Side-chain replacements in an antibody Fv designed against a Microbacteriaceae endonuclease domain-containing protein

Target sequence: MVRFRLRRLGIGVRCQVTIGGVGRVDFVIGDCLILEADGGTHDGDGRHRDRVRDATAMALGFVTLRFDTAQILHDWPLVEAAVLAALDRGLHLSV

Starting Fv: VH: EVKLEESGGGLVQPGGSMKLSCVASGFSFSYRNFNWVRQSPEKGLEWVAEILGNIGRVGTHYAESVKGRFTISRDDSKSSVYLQMNNLRPEDTGIYYCTRRSYENLGYWGQGTLVTVSA VL: DIVLTQSPASLAVSLGQRATISCRASESVSYEGESFMNWFQQKPGQPPKLLIYSASKLQSGVPARFSGSGSGTDFSLNIHPMEEDDIAMYFCQQSYDRPYTFGGGTKLEIK

Backbone model:
């Protein structure tokens, strides 16, 4: 769904991208804008690991937008608005 | 307030050319997608062309009936969308609307500009 | 091209009653539980106005007496209760695949 909707907006996206020191992320827009789609409810360890991954990616010059499956399926306007706002701010561009 | 204002319509002979303009305001223009849709009594509403707010590339798409004759373009510095129409035919007669996509649909429309192609 | 067939072409409904307009797509306009079918209202001298998007979602500022339903190839717009302000042309539109296409329209009048 995410790739389908973004491609229809003309937003090129790379899927399942491996970033050294971070691991595999779901989507990358431009140089450094990561989108993560969480497939379900995480326990406390899973949420901690996600926070660690996001912080690690930030330290490497990436910005992460993280959404759960319910937002993608039932609140796509919020997801789209966040992506467009990130693009407006240039968060997908390396320095 | 989101606003789209079309201009450049009028009377033109078959085989002629015309350029339509659409000036946008009230929103961030970059990375947004725009469409031209026309309306006539005979054919109803017809999508004509789309221009995407691509990252790094400009994407354009056209209805088959206008491919090779019409060119959609944009100038982000002027918050404007254009439709260059060449080799016009009577079948191209109609009201031309500039529209902006809102959540994967045509949520914002201008008031339209009339194009009449007649001898 | 995805052809949209609206029915009826014209409809007269008494005030306070239900108006139902149908739209059939020549192929599915749904993907992973989302339907890319939209409904527009148009009054004379005005551009089309979006009422319903994603088959059933109400556009901001549109009265709750408008509702949409359907999936795949079969879709409906309902107006209940019918009011005088609802006298207009109504169009379905698919945004699933290019070229984006419109139904032929339904003229709605007071009976």
């Amino acid at each position: 769904m995410v790739r389908f909707r973004l491609r229809r907006l003309g937003i090129g996206v790379r899927c399942q991208v491996t970033i050294g020191g971070v691991g595999r992320v779901d989507f990358v827009i431009g140089d450094c804008l990561i989108l993560e789609a969480d497939g379900g409810t995480h326990d406390g360890d899973g949420r901690h690991r996600d926070r660690v991954r996001d912080a690690t990616a930030m330290a490497l010059g990436f910005v992460t937008l993280r959404f759960d499956t319910a937002q993608i399926l039932h609140d796509w306007p919020l997801v789209e608005a966040a992506v467009l706002a990130a693009l407006d701010r240039g968060l997908h561009l390396s320095v | 307030e989101v606003k789209l204002e079309e201009s450049g319509g009028g009377l033109v002979q078959p085989g002629g050319s015309m350029k339509l303009s659409c000036v946008a305001s009230g929103f961030s223009f970059s990375y947004r997608n725009f469409n031209w849709v026309r309306q006539s009594p005979e054919k109803g509403l017809e999508w004509v062309a789309e221009i995407l707010g691509n990252i790094g590339r400009v994407g354009t798409h056209y209805a088959e009936s206008v491919k090779g004759r019409f060119t959609i373009s944009r100038d982000d510095s002027k918050s404007s969308v254009y439709l260059q129409m060449n080799n016009l035919r009577p079948e191209d007669t109609g009201i031309y609307y500039c529209t902006r996509r809102s959540y994967e649909n045509l949520g914002y429309w201008g008031q339209g500009t009339l194009v009449t192609v007649s001898a | 091209d995805i052809v949209l067939t609206q029915s009826p072409a014209s409809l007269a409904v008494s005030l306070g009653q239900r108006a139902t307009i149908s739209c059939r797509a020549s192929e599915s306009v749904s993907y992973e539980g989302e339907s890319f079918m939209n409904w527009f209202q148009q009054k004379p001298g005005q551009p089309p106005k979006l009422l319903i998007y994603s088959a059933s979602k109400l556009q901001s500022g549109v009265p709750a007496r408008f509702s949409g339903s359907g999936s795949g190839t079969d879709f409906s717009l309902n107006i209940h209760p019918m009011e005088e302000d609802d006298i207009a042309m109504y169009f379905c539109q698919q945004s699933y695949d290019r070229p984006y296409t419109f139904g032929g329209g339904t003229k709605l009048e007071i009976k």

The site ran from the target's M1 through a helix bearing F4, R5, R8 and L9 into the G10–G12 loop, and took in helical P77, E80, L84, L87 and D88, plus nearby H92. Numbering is sequential along each chain, rather than by an antibody scheme. Binder residues carry VH or VL, and unprefixed residues are the target's. All structures and effects here were computed, not measured, so real binding may differ.

The first mutant combined VH Y31W, VH R101S and VL Y31S, and the predicted binding verdict was much worse. In the parent sequence, VH Y31 lay against L87 and hydrogen-bonded to H92, VH R101 touched L9 and formed a salt bridge with E80, and VL Y31 covered M1 and F4. The mutant could not be placed reliably, so its contacts were unknown, but shrinking two side chains probably cost packing and a charge pair.

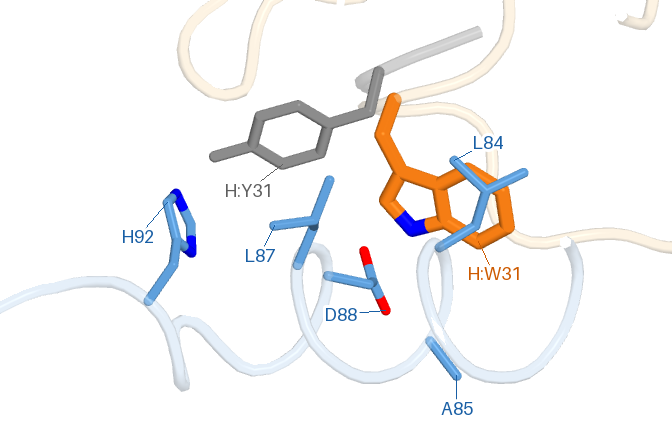
VH Y31W near L87, D88 and H92, with the old side chain gray, the new one orange and target residues blue. Only one of the repeated predictions is pictured each time, with dashes for its possible hydrogen bonds; the text counts only contacts that most of the models share.

I'd call VH S30K, VH R32W and VH Y103D together a heavy loser for predicted binding. No dependable complex emerged. VH S30 had only grazed D88, but VH R32 had paired with it and packed against L84, and tryptophan cannot supply that charge. Aspartate in place of VH Y103, which had rested on P77, may also have been repelled by E80.

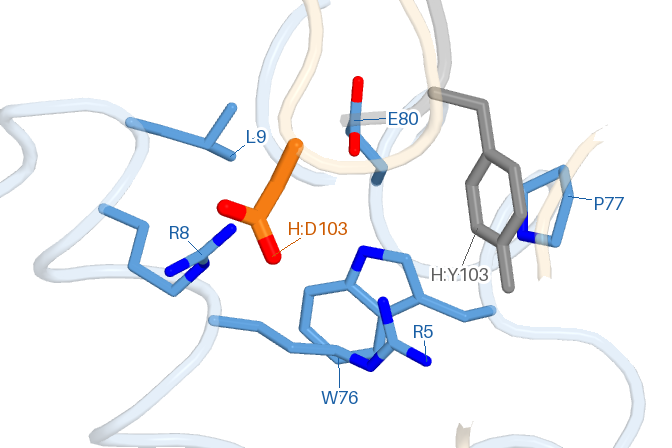
VH Y103D laid onto the parent's pose, near R5, W76, P77 and E80.

The mutant with VH S102Q and VH Y103S was predicted to bind more favorably than the parent sequence. In CDR-H3, VH S103 traded the tyrosine's P77 contact for backbone and side-chain hydrogen bonds to E80, while VH Q102 just reached E80. VH S28 lost its bond to D88. A small hydroxyl side chain plausibly let the loop approach the carboxylate, though neither replacement was tested alone. This became the parent sequence.

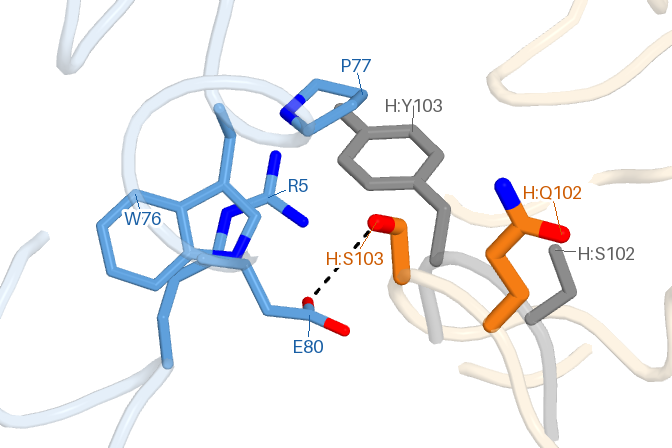
VH Y103S and VH S102Q beside R5, W76, P77 and E80.

For VH N33V, VH R57L and VH E104D, the predicted verdict was worse. VH V33 packed on L9 but gave up the asparagine's hydrogen bond to its backbone. VH L57 spread over R7 and G10–G12, where arginine had only brushed R7, and VH D104 paired with R5 as well as R8. Despite further gains, the VH Y31 bond to H92 and the VH S103 side-chain bond to E80 disappeared. The lost polar contacts may have outweighed the new packing.

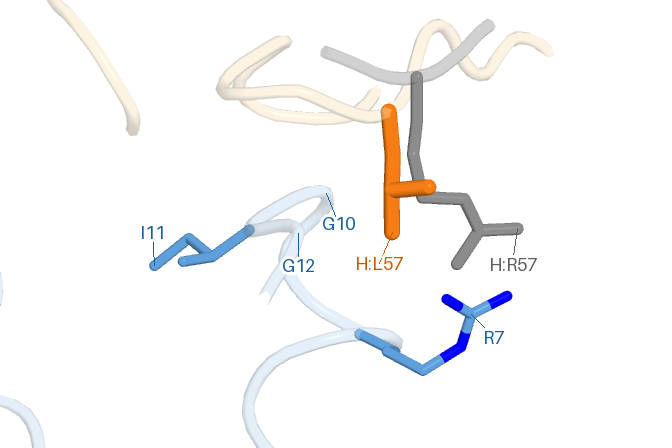
VH R57L against R7, G10, I11 and G12.

I'd rate VH I55V with VH R57L about neutral for predicted binding. In CDR-H2, VH V55 kept the isoleucine's packing on I11 and L87 and its backbone bond to G10, and added one to G12. VH L57 again covered the loop, but VH Y31 again lost its H92 bond. Gains and losses seemed to cancel, and the parent sequence stayed.

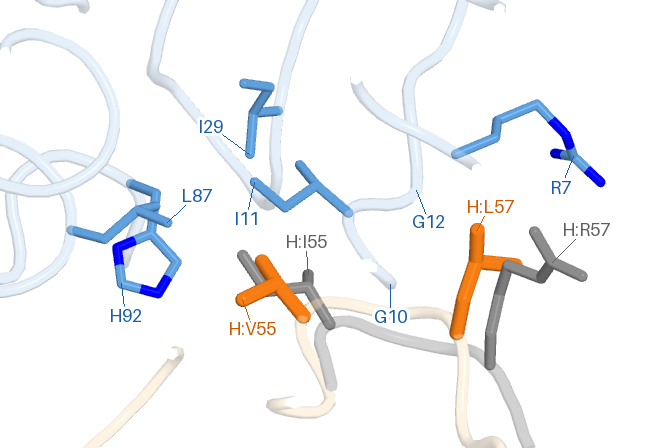
VH I55V and VH R57L with R7, G10–G12, I29 and L87.

The mutant carrying VH N33A, VL E34V and VL Y53F was modelled to bind more favorably than its parent. VH A33 dropped the bond to L9's backbone and made only faint contact. VL V34 exchanged a salt bridge with R5 for packing on M1, and framework VL F53 settled onto P77, which tyrosine had hardly reached. Nonpolar contact with methionine and proline apparently outweighed the polar losses. All three were carried forward.

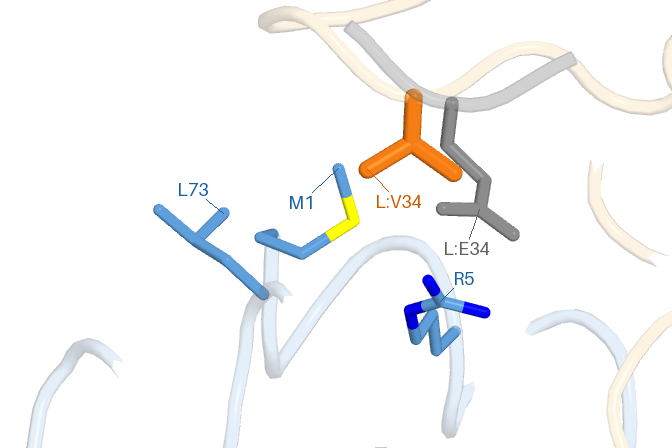
VL E34V near M1, R5 and L73.

With VH S103G and VL E32D, the computed verdict was worse. Glycine kept the backbone bond to E80, so that contact explained little. The shorter VL D32 lost the glutamate's hydrogen bond to M1's backbone and only skimmed M1 and L73, and VL K57 lost its bond to H74's backbone. Reduced reach in CDR-L1 may have contributed.

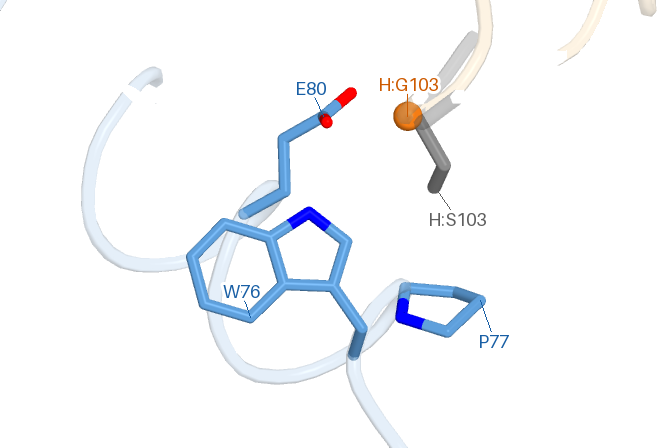
VH S103G beside W76, P77 and E80.

I'd call VH S103H, VL K57Q and VL D97E a loser for predicted binding. VH H103 retained the backbone bond to E80 and added packing on P77, and VL E97 remained marginal to R8. The clearer loss was in CDR-L2, where VL K57 had packed on H74 and bonded to its backbone, while glutamine scarcely touched it. VL F36 also left R5. Lysine's length and charge may suit that backbone contact.

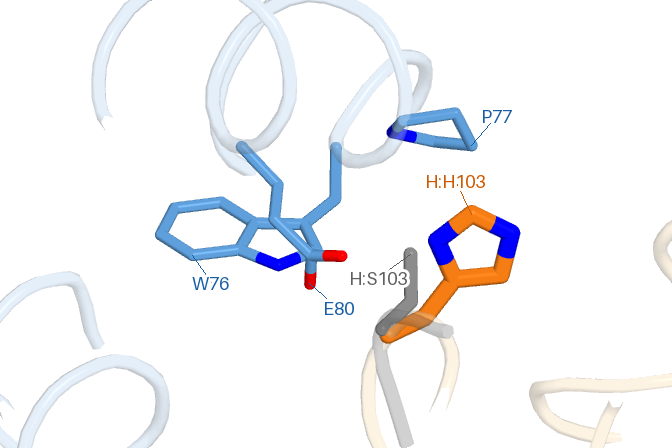
VH S103H beside W76, P77 and E80.

With VH S30L, VH S103R and VL S95L, the Fv was expected to bind far less favorably than the parent sequence. Its placement was too uncertain to read contacts. VH S30 had been peripheral, whereas VH S103 and VL S95 had bonded through their backbones to E80 and R8. Such close approaches may leave little room for bulky side chains.

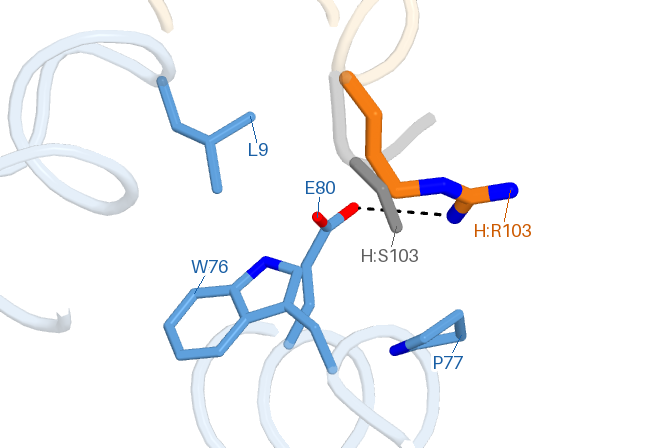
VH S103R near L9, W76, P77 and E80.

The predicted verdict on VH R32Q, VH A33V and VH Q102R was much worse, again without a trustworthy pose. VH A33 and VH Q102 had made only light contacts, with L9 and E80 respectively. VH R32 had held L84 and D88, and both mutants lacking it fared very badly, which suggested that its salt bridge mattered without isolating it.

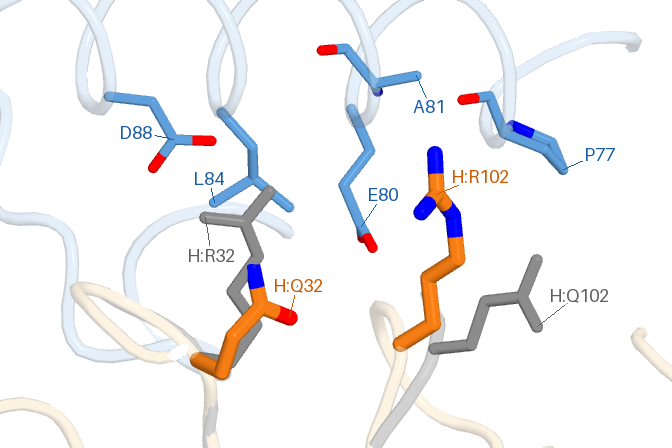
VH R32Q and VH Q102R laid onto the parent's pose, near E80, L84 and D88.

I'd count VH G53L, VH S103K and VL Y100S as a large predicted loss. No convincing complex formed. VH G53 had bonded backbone to backbone with L9, where leucine might crowd the fit, while VL Y100 had only brushed R8. As with arginine, placing lysine at VH 103 near acidic E80 did not rescue the combination.

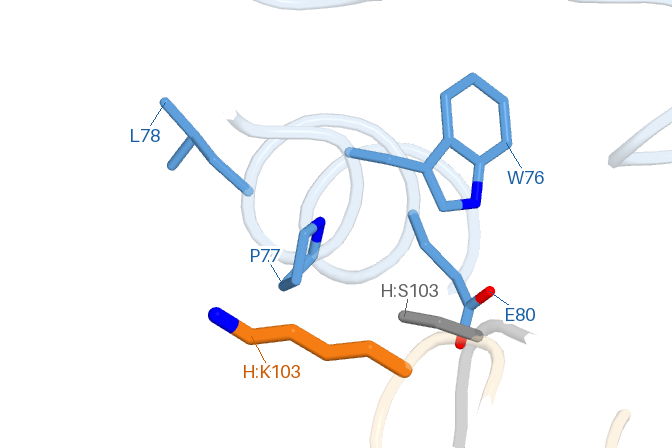
VH S103K laid onto the parent's pose, near W76, P77, L78 and E80.

The mutant with VH R101E, VH E104T and VL Y31D was predicted to bind far less favorably than its parent, with no settled pose. VH R101 had packed on L9 close to the like-charged R8, so reversing its charge could have helped. However, the mutant also removed the VH E104 salt bridge to R5 and the VL Y31 ring from M1 and F4, both plausible costs.

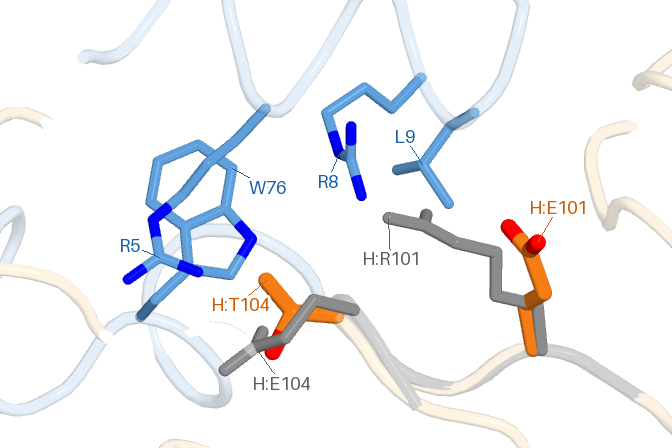
VH E104T and VH R101E laid onto the parent's pose, near R5, R8, L9 and W76.

For VH S28T with VL F36E, predicted binding worsened sharply. VH T28 touched D88 without the serine's hydrogen bond. VL E36 gained a salt bridge to R5 but surrendered the ring's packing on F4 and R5, and VH I55 lost its backbone bond to G10. An exposed charge pair was probably poor compensation for aromatic packing.

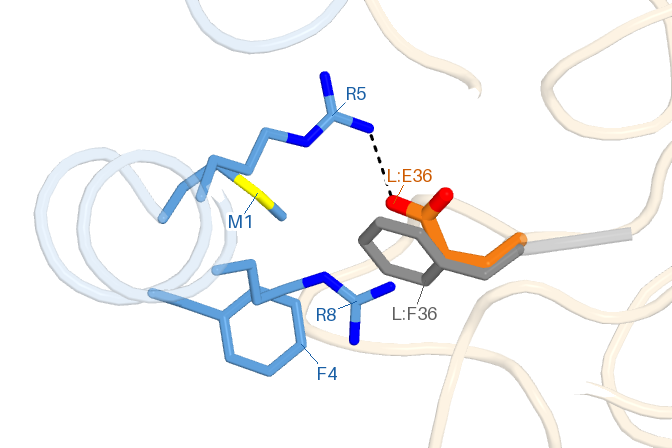
VL F36E among M1, F4, R5 and R8.

I'd call VH I55V, VH R57L and VH E104D a winner for predicted binding. VH V55 added the G12 backbone bond, and VH L57, replacing an arginine with no stable contact, covered R7 and G10–G12 and bonded backbone to backbone with G10. VH D104 preserved the packing and salt bridge with R5. VH A33 now packed on L9, and VL F36 on M1. The CDR-H2 pair had been neutral earlier, so the gain may have depended on the aspartate, the changed parent or both. This became the parent sequence.

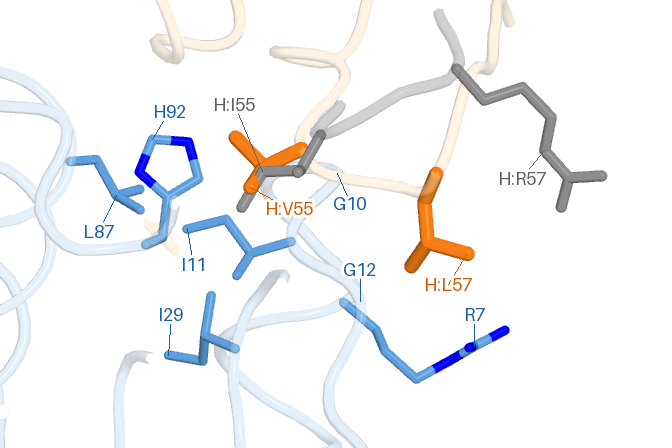
VH I55V and VH R57L with R7, G10–G12, I29 and L87.

Simulations predicted that the mutant with VH N105Y and VL V34N would bind less favorably than its parent. VH Y105 only just reached P77, where asparagine had made no lasting contact. VL N34 stayed on M1 but hydrogen-bonded to R5 instead of packing against it. Polar contacts appeared at D88 and R8, while VH A33, VH D104 and VL F36 each lost packing, which seemed to matter more.

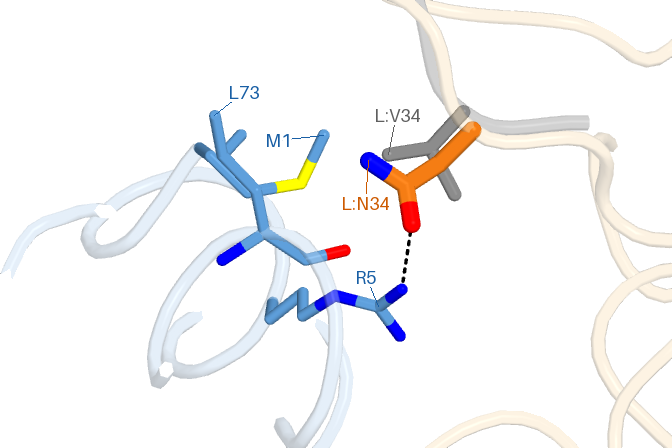
VL V34N near M1, R5 and L73.

For VH A33V, VH G107L and VL Y96L, the predicted verdict was roughly unchanged. VH V33 packed on L9 as alanine had, VH 107 stayed clear of the target, and VL L96 kept the tyrosine's F4 packing and backbone bond to R8. Elsewhere, gains at R8 and M1 apparently offset losses at H92 and E80. These replacements were not kept.

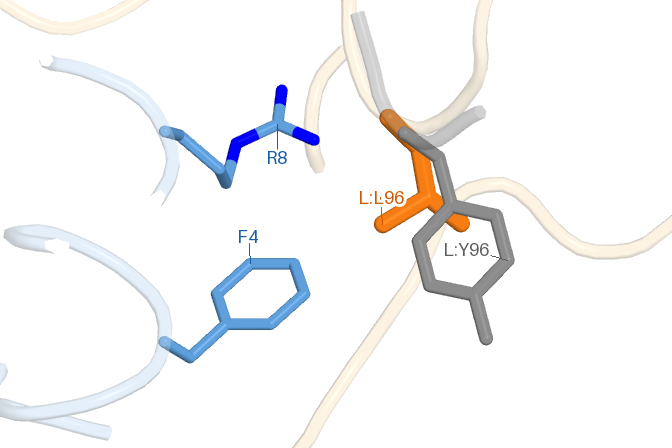
VL Y96L beside F4 and R8.

The best design therefore carried VH N33A, VH I55V, VH R57L, VH S102Q, VH Y103S, VH E104D, VL E34V and VL Y53F. It was predicted to bind far better than the start, with moderate confidence in the interface.

Final Fv: VH: EVKLEESGGGLVQPGGSMKLSCVASGFSFSYRAFNWVRQSPEKGLEWVAEILGNVGLVGTHYAESVKGRFTISRDDSKSSVYLQMNNLRPEDTGIYYCTRRQSDNLGYWGQGTLVTVSA VL: DIVLTQSPASLAVSLGQRATISCRASESVSYEGVSFMNWFQQKPGQPPKLLIFSASKLQSGVPARFSGSGSGTDFSLNIHPMEEDDIAMYFCQQSYDRPYTFGGGTKLEIK

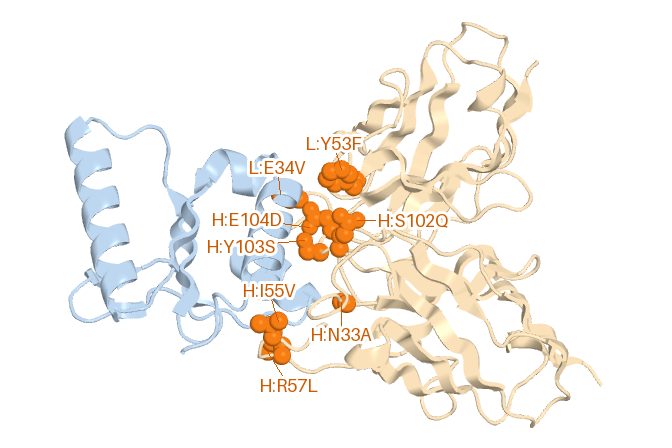
The final complex, with the target pale blue, the binder pale orange and side chains differing from the start as orange spheres.

Since replacements always came in groups, the lessons for single positions were inferences. The predictions favored nonpolar cover for M1 and F4 from aromatic VL Y31 and VL F36 and compact VL V34, with VL F53 on P77. They favored a small nonpolar VH 33 at L9, VH Y31 on L87 and H92, and VH G53, VH V55 and VH L57 hugging L9–G12 through backbone bonds and aliphatic packing. The favored polar partners were VH R32 for D88, an acidic VH 104 for R5, a small VH S103 for E80, and long-reaching VL E32 and VL K57 for the M1 and H74 backbones. VL S95 and VL Y96 held R8 through their backbones. The things to avoid were bulk at tight backbone contacts, charge at VH 103, losing the D88 salt bridge, and trading aromatic packing near F4 for polar side chains.